Target, a PRD domain-containing protein from Bacillota: MDQNIKIIYEITQIIQEIANVVKYHYKIVFDEDSVYYHRFITHLKYFAERIVSNNLHENNEDDLLNVIKVKYKNAYKCIEKLDEFIHKKYNYDLTDEEKLYLTIHVERVVSKSIKSDINPNN

Starting design, a 63-residue minibinder: MNFSPQHRQIKSMYKKALKKLGNPDKAVDIINEVLDYFDENLLPYTPENLDKAVDYYIAEELQ

Computed backbone of the complex, before any changes:
């Protein structure tokens, strides 16, 4: 019971930390009412669960990741910062599949789920 | 060991679109059009429906 409660809090904290890395990198405010944000958070939950379990499995070479690195350079830079943060804090290295997936979904949430960066009061 | 079914399906969509279109940038665009359609219409990410949508958007690109 107590151990399960600690795991749930850690997962929630990791999700918030990942979202904050993205927010800081892009200097944005998410539209938290959007379906894109909610689906992004759902995907983050999966990664947080893997981090907590320390269950790392690497797959083969990924041609799509190389395309995504070029096409979504800024999102990929954000994911490299996230990988370094997670490595230092949680001793977990993102797999190429996790980097690919996160890069795509960060690009999508940022491009579709920003309220306004013109309004400084937000 | 795997994140979720969507990760493998994204790779599958890319490979199919790349084979048909011969252009990596257009293949990634197909992936995003499919994901946009499902997100905007609140549709579940099922493997069968994603694969059908990929076929639809590839066909539109080729016309």
């Amino acid at each position: 019971m107590d151990q399960n409660i600690k795991i749930i809090y850690e997962i929630t904290q990791i999700i918030q930390e990942i979202a904050n890395v993205v927010k800081y990198h892009y200097k944005i405010v998410f539209d938290e009412d959007s379906v894109y944000y909610h689906r992004f958070i759902t995907h983050l939950k999966y990664f947080a669960e893997r981090i907590v379990s320390n269950n790392l499995h690497e797959n083969n070479e990924d041609d799509l990741l190389n395309v995504i690195k070029v096409k979504y350079k800024n999102a990929y830079k954000c994911i490299e910062k996230l990988d370094e943060f997670i490595h230092k804090k949680y001793n977990y290295d993102l797999t190429d599949e996790e980097k690919l997936y996160l890069t795509i979904h960060v690009e999508r949430v940022v491009s579709k789920s920003i309220k306004s960066d013109i309004n400084p009061n937000n | 060991m795997n994140f979720s079914p969507q990760h493998r399906q994204i790779k599958s969509m890319y490979k199919k679109a790349l084979k048909k279109l011969g252009n990596p940038d257009k293949a990634v665009d197909i992936i995003n059009e499919v994901l946009d359609y499902f997100d905007e219409n609140l549709l579940p990410y099922t493997p069968e429906n994603l694969d059908k949508a990929v076929d639809y958007y590839i066909a539109e690109e080729l016309q």

The site on the target is mostly helical. It offers basic side chains (Arg39, Arg50, Lys71, Arg108, Lys112), acidic ones (Asp62, Glu97, Glu98) and aromatic or aliphatic surface (Tyr36, Tyr46, Leu64, Tyr72, Leu100, Tyr101, Ile104). The binder meets it with helices 1 and 2 and the loop after helix 2. All structures and outcomes here come from computer prediction, and none from a laboratory measurement.

Each variant is built on and compared with the current lead, which at first is the starting design. Mutations are always in the binder.

N2L/F38L scores about level with the current lead and is not kept. At the binder's N-terminus, Asn2 makes a backbone hydrogen bond to target Tyr46, whereas Leu2 rests against that residue. In helix 2, Phe38 only grazes target Arg39, and Leu38 hydrogen-bonds to it through the backbone. These exchanges bring no net benefit.

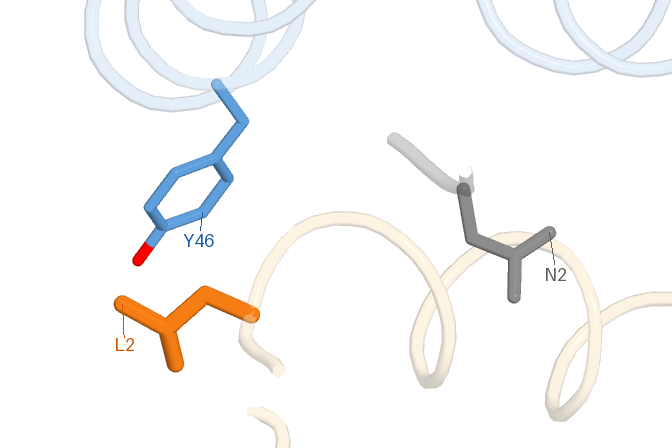
N2L beside target Tyr46, with the old binder laid onto the new pose; close-ups show the old side chain in gray, the new one in orange and target residues in blue. The close-ups each come from a single predicted structure, whose polar contacts are dashed; the text counts only contacts that most of the models share.

P47A leaves the modelled interaction essentially unchanged and is set aside. Position 47 lies in binder helix 3, where neither proline nor alanine has a lasting contact with the target. The salt bridge from binder Lys11 to target Asp62 disappears in this model, at no evident cost.

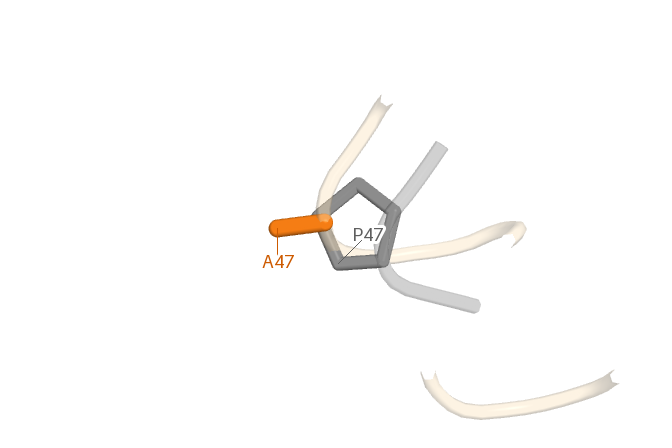
P47A, with no target residue near enough to draw.

With F3Y/N32Y, predicted binding stays about the same, so the lead stands. Phe3 in helix 1 lies against target Arg50, Glu98 and Tyr101, contacts that Tyr3 does not hold. In helix 2, Asn32 hydrogen-bonds to target Tyr72 and Arg108, while Tyr32 packs against both and reaches Ile104. A loss at one position may offset a gain at the other, or both may matter little.

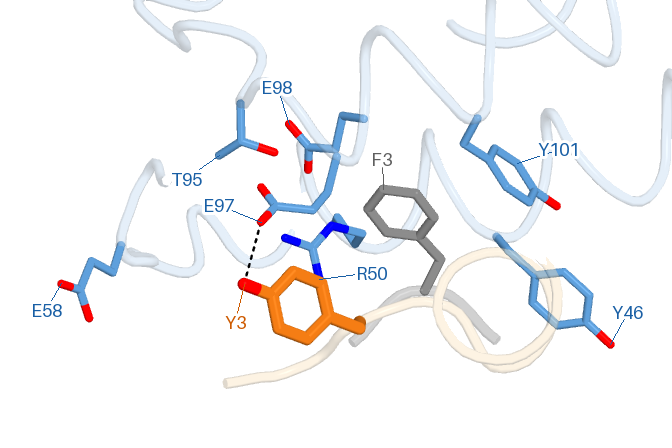
F3Y among target Tyr46, Arg50, Glu97, Glu98 and Tyr101.

S4T/L42A makes no clear difference to the modelled interaction and is dropped. Ser4 in helix 1 brushes target Tyr46, and Thr4 has no stable partner. Shortening loop residue Leu42 to alanine removes its packing on target Val35 and leaves only a glancing touch on Arg39, which suggests that this hydrophobic contact is dispensable.

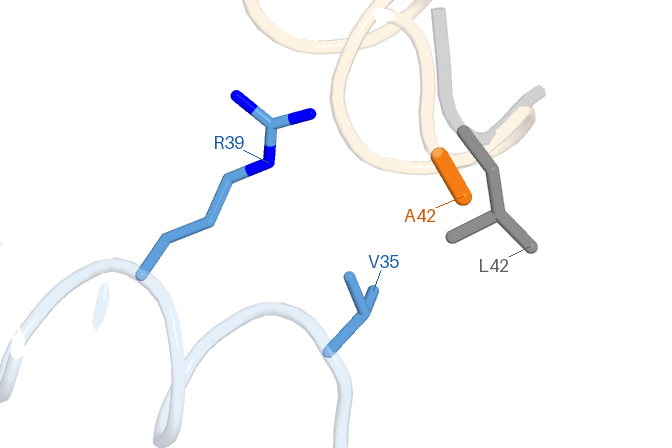
L42A with target Val35 and Arg39.

F3D/L18F scores on a par with the current lead and is not adopted. Asp3 gives up the packing of Phe3 on target Arg50, Glu98 and Tyr101. Position 18, also in helix 1, has no regular target contact as leucine or phenylalanine. Phe3 has now been replaced in two variants without a net penalty, so it probably contributes less than its snug fit implies.

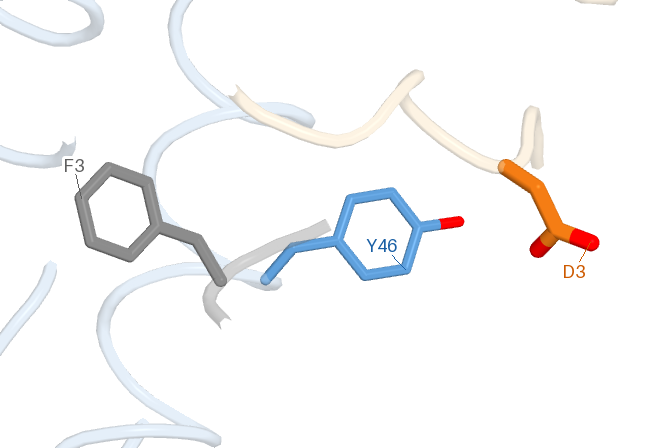
F3D near target Tyr46, with the old binder laid onto the new pose.

M1A/D25N is predicted to leave binding much as it is, and the lead is retained. Binder Met1 skims target Tyr46, while Ala1 makes no persistent contact. Asp25 in helix 2 lightly touches target Val67 and Lys71, and Asn25 just brushes Lys71. In this lead, both positions seem to have little to lose.

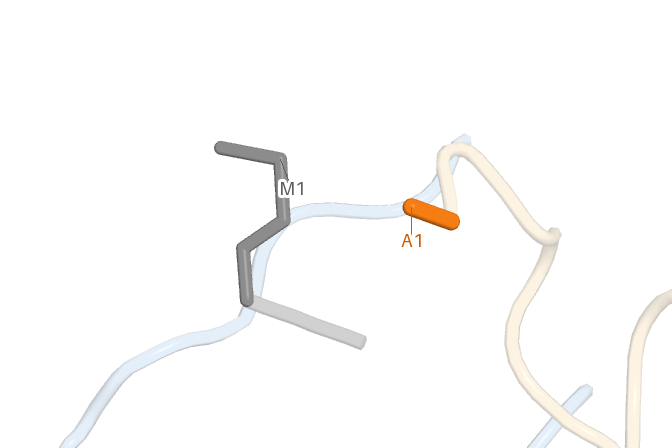
M1A, with the old binder laid onto the new pose and no target residue within drawing range.

For D29E/Y45G the modelled interaction holds steady, and neither mutation is carried forward. Glu29 in helix 2 keeps the negative charge of Asp29 but not its salt bridge to target Lys71. In the loop, Gly45 loses the hydrogen bond and packing that Tyr45 makes with target Arg39. Elsewhere, binder Ile31 settles on target Leu64 and binder Glu40 on target Tyr36, which may compensate.

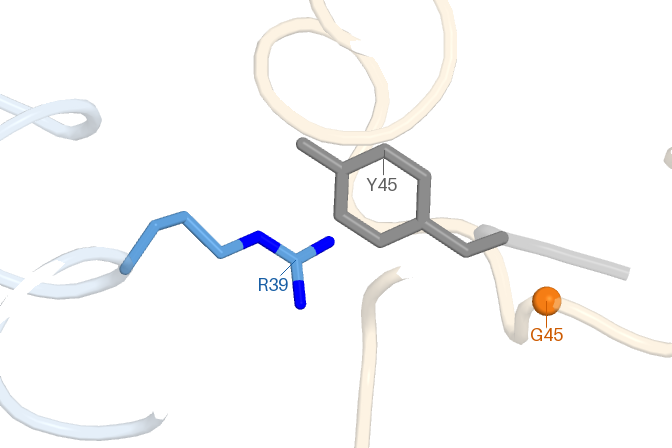
Y45G next to target Arg39.

D36Q/D39E is predicted to diminish binding and is discarded. In the lead, these helix 2 aspartates face a basic patch: Asp36 forms salt bridges with target Arg108 and Lys112, while Asp39 pairs with target Arg39 and Arg108 and packs on Tyr36. The variant cannot be placed reliably on the target, so its contacts are unknown. Removing one charge and extending the reach of the other plausibly upsets this network, though the two effects cannot be separated.

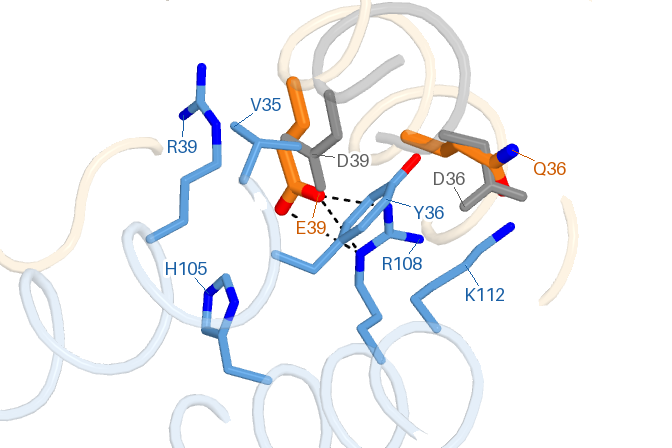
D36Q/D39E with target Val35, Tyr36, Arg39, His105, Arg108 and Lys112.

K11Q scores about the same as the current lead, which stays in place. Lys11 in helix 1 forms salt bridges with target Asp62 and Glu97, whereas the neutral Gln11 lies against target Glu61. Exposed salt bridges often yield little once the cost of shedding water is paid, which may be why a polar, uncharged residue serves as well here.

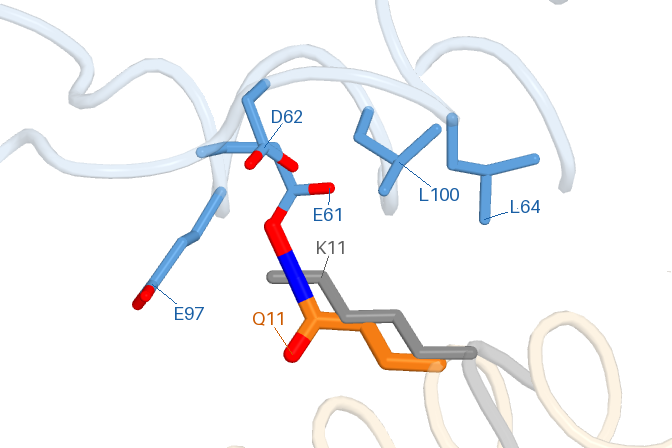
K11Q among target Glu61, Asp62, Leu64, Glu97 and Leu100.

With N32L/Y45E the modelled interaction gets stronger, and this variant becomes the current lead. Leu32 replaces the hydrogen bonds of Asn32 with packing on target Tyr72 and Arg108; an aromatic ring and the aliphatic stem of an arginine both suit a nonpolar neighbor. Glu45 forms a salt bridge with target Arg39, where Tyr45 offered a hydrogen bond and packing. Binder Glu40 also gains packing on target Tyr36. Either mutation could account for the improvement, since neither is tested alone.

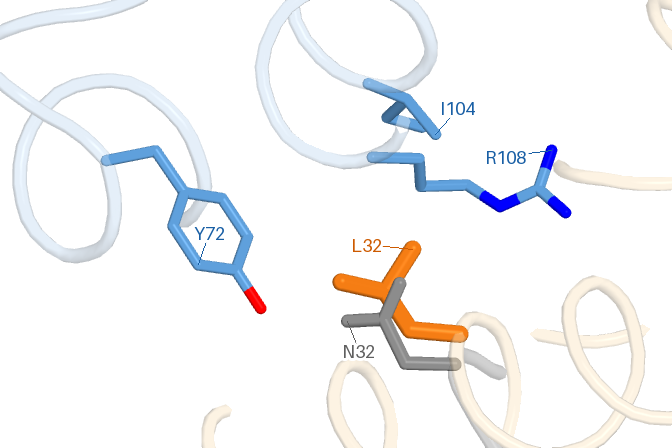
N32L with target Tyr72, Ile104 and Arg108.

K11L/D39E scores far below the current lead and is rejected. The model finds no trustworthy binding arrangement for it. The mutations remove the charge that binder Lys11 presents to target Asp62 and Glu97, and lengthen the acid that binder Asp39 presents to target Arg39 and Arg108. Because K11Q is tolerated and D39E occurs in both variants that lose their pose, suspicion falls on the longer acid. Still, D39E is never isolated, and leucine may sit worse than glutamine among the target's acidic residues.

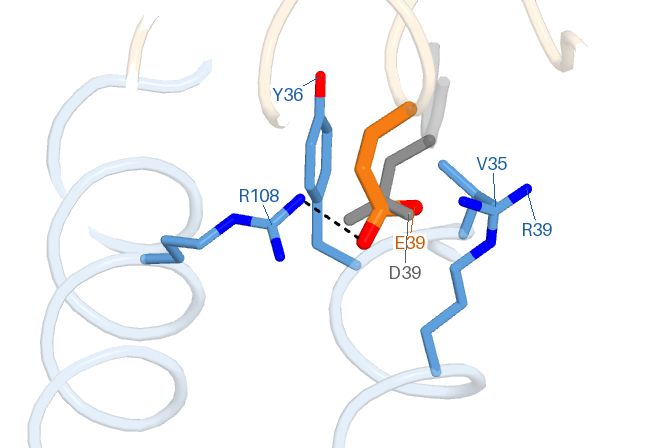
D39E with target Val35, Tyr36, Arg39 and Arg108.

D29Q weakens the modelled interaction and is not kept. The salt bridge from binder Asp29 to target Lys71 is lost, and Gln29 finds no replacement. Glu29 also lacks that bridge, yet its variant holds level, so negative charge near Lys71 may matter more than the exact pairing. The comparison is tentative, as D29E comes with a second mutation and on an earlier lead.

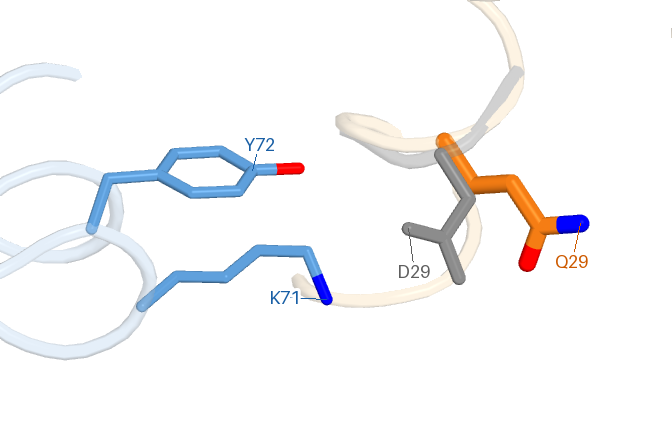
D29Q beside target Lys71 and Tyr72.

L35Y is predicted to boost binding and takes over as the current lead. Like Leu35, Tyr35 in helix 2 packs on target Arg108 and hydrogen-bonds to it through the backbone, but the larger ring also reaches target His105. Other contacts appear too: binder Leu32 meets target Ile104, binder Gln6 meets target Tyr46, and binder Phe38 makes a backbone hydrogen bond to target Arg39. The gain belongs to this single mutation, probably because a flat aromatic side chain fills the space by the histidine and arginine better than leucine does.

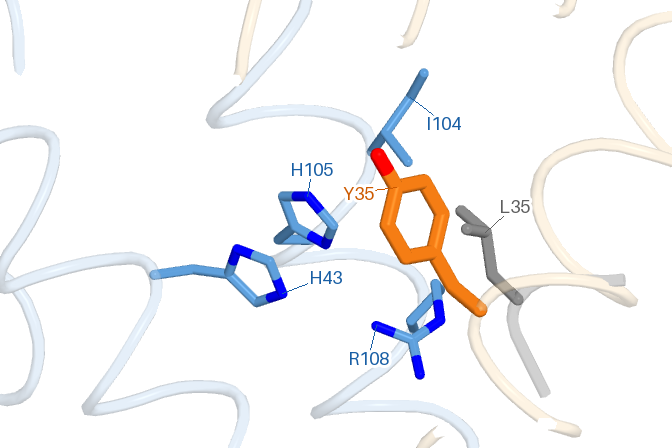
L35Y with target His43, Ile104, His105 and Arg108.

T46S has no appreciable effect on predicted binding, and the lead is unchanged. This binder loop position makes no sustained target contact as threonine or serine, so losing a methyl group would be expected to matter little. Binder His7 picks up packing on target Glu98, without visible benefit.

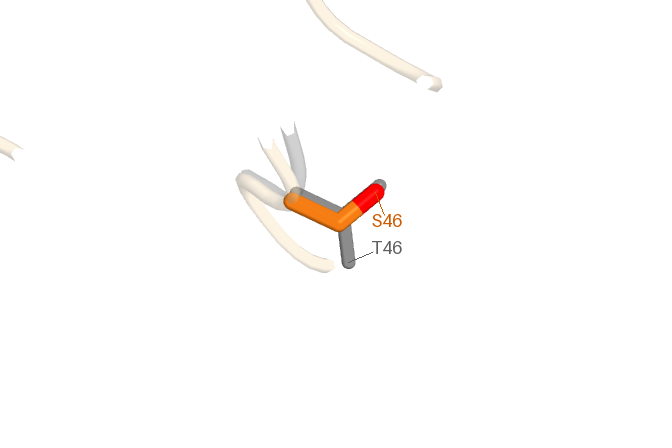
T46S, with no target residue close enough to show.

With Q6T/D25Y the modelled interaction gets much weaker, and the variant is discarded. Gln6 in helix 1 lies against target Tyr46 and Tyr101, and the shorter, branched Thr6 holds neither. Asp25, which in this lead forms a salt bridge with target Lys71, gives way to a tyrosine that packs on target Val67, Val70 and Lys71. The binder shifts position: its Phe3 leaves target Arg50, and its His7 and Ile10 leave target Tyr101. The new packing apparently cannot make up for the losses along helix 1, though either mutation could cause the shift.

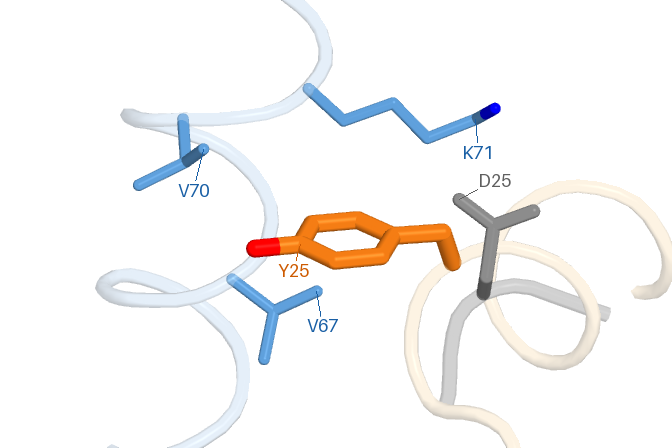
D25Y with target Val67, Val70 and Lys71.

S4E/H7Y scores above the current lead and replaces it. Both positions are in helix 1. Ser4 has no stable partner, whereas Glu4 forms a salt bridge with target Arg50. His7 hydrogen-bonds to target Glu97 and packs on it and Tyr101; Tyr7 lies against Glu97 and reaches the hydrophobic Leu100. Binder Phe3 gains contact with target Glu97, while binder Lys11 loses its salt bridge to that residue. The new charge pair and the larger ring are both plausible contributors, and their shares are unresolved.

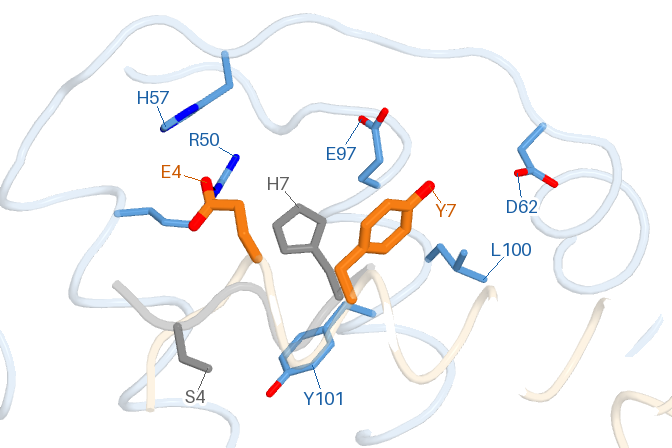
S4E/H7Y among target Arg50, His57, Asp62, Glu97, Leu100 and Tyr101.

Q6I/D25E is predicted to diminish binding and is not adopted. Ile6 still packs on target Tyr46 and Tyr101, as Gln6 does. Glu25 stays against target Lys71 but lacks the salt bridge of Asp25, and binder Ile10 loses contact with target Ile104. The missing bridge may contribute, although D25N is tolerated in the starting design, where no such bridge forms. A branched side chain at position 6 could also be responsible.

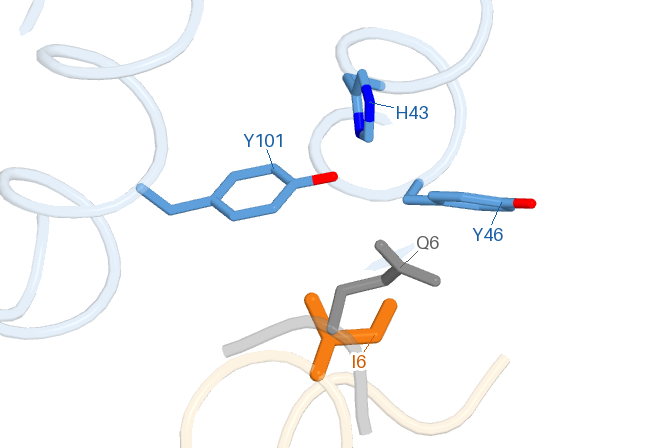
Q6I with target His43, Tyr46 and Tyr101.

The best design overall carries S4E/H7Y/N32L/L35Y/Y45E. It scores far above the starting design, and its interface is predicted with confidence.

Final sequence: MNFEPQYRQIKSMYKKALKKLGNPDKAVDIILEVYDYFDENLLPETPENLDKAVDYYIAEELQ

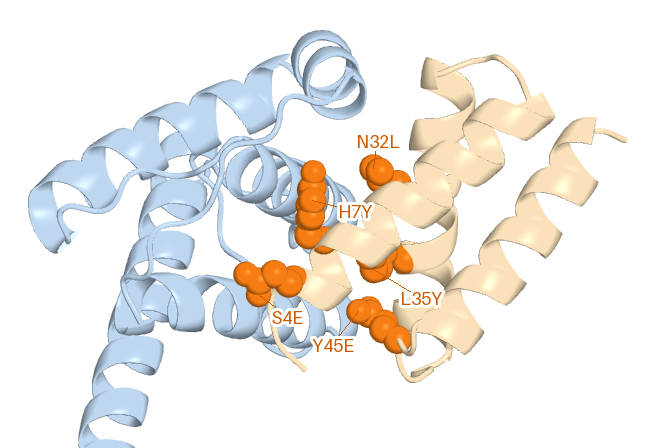
The final complex, with the target in pale blue, the binder in pale orange and side chains that differ from the start as orange spheres.

The predictions favor a binder that meets this target's basic residues with acids and covers the surface between them with aromatic or aliphatic side chains. Helix 2 appears to carry much of the interface. The clearest single-position evidence supports tyrosine at 35, against target His105 and Arg108, and aspartate over glutamine at 29, facing target Lys71. Binder Asp36 and Asp39 are best kept as short acids toward target Arg39, Arg108 and Lys112. Binder Leu32, on target Tyr72, Ile104 and Arg108, is favored together with Glu45 toward target Arg39. In helix 1, the preferred pairing is Glu4 toward target Arg50 with Tyr7 on target Glu97 and Leu100.

The models argue against neutralizing position 29, against combinations containing D39E, and against replacing binder Gln6 and Asp25 together, whose partners are target Tyr46, Tyr101 and Lys71. Binder positions 1, 2, 3, 18, 38, 42, 46 and 47 accept the substitutions tried, as 11 accepts glutamine, but none of these brings a predicted gain.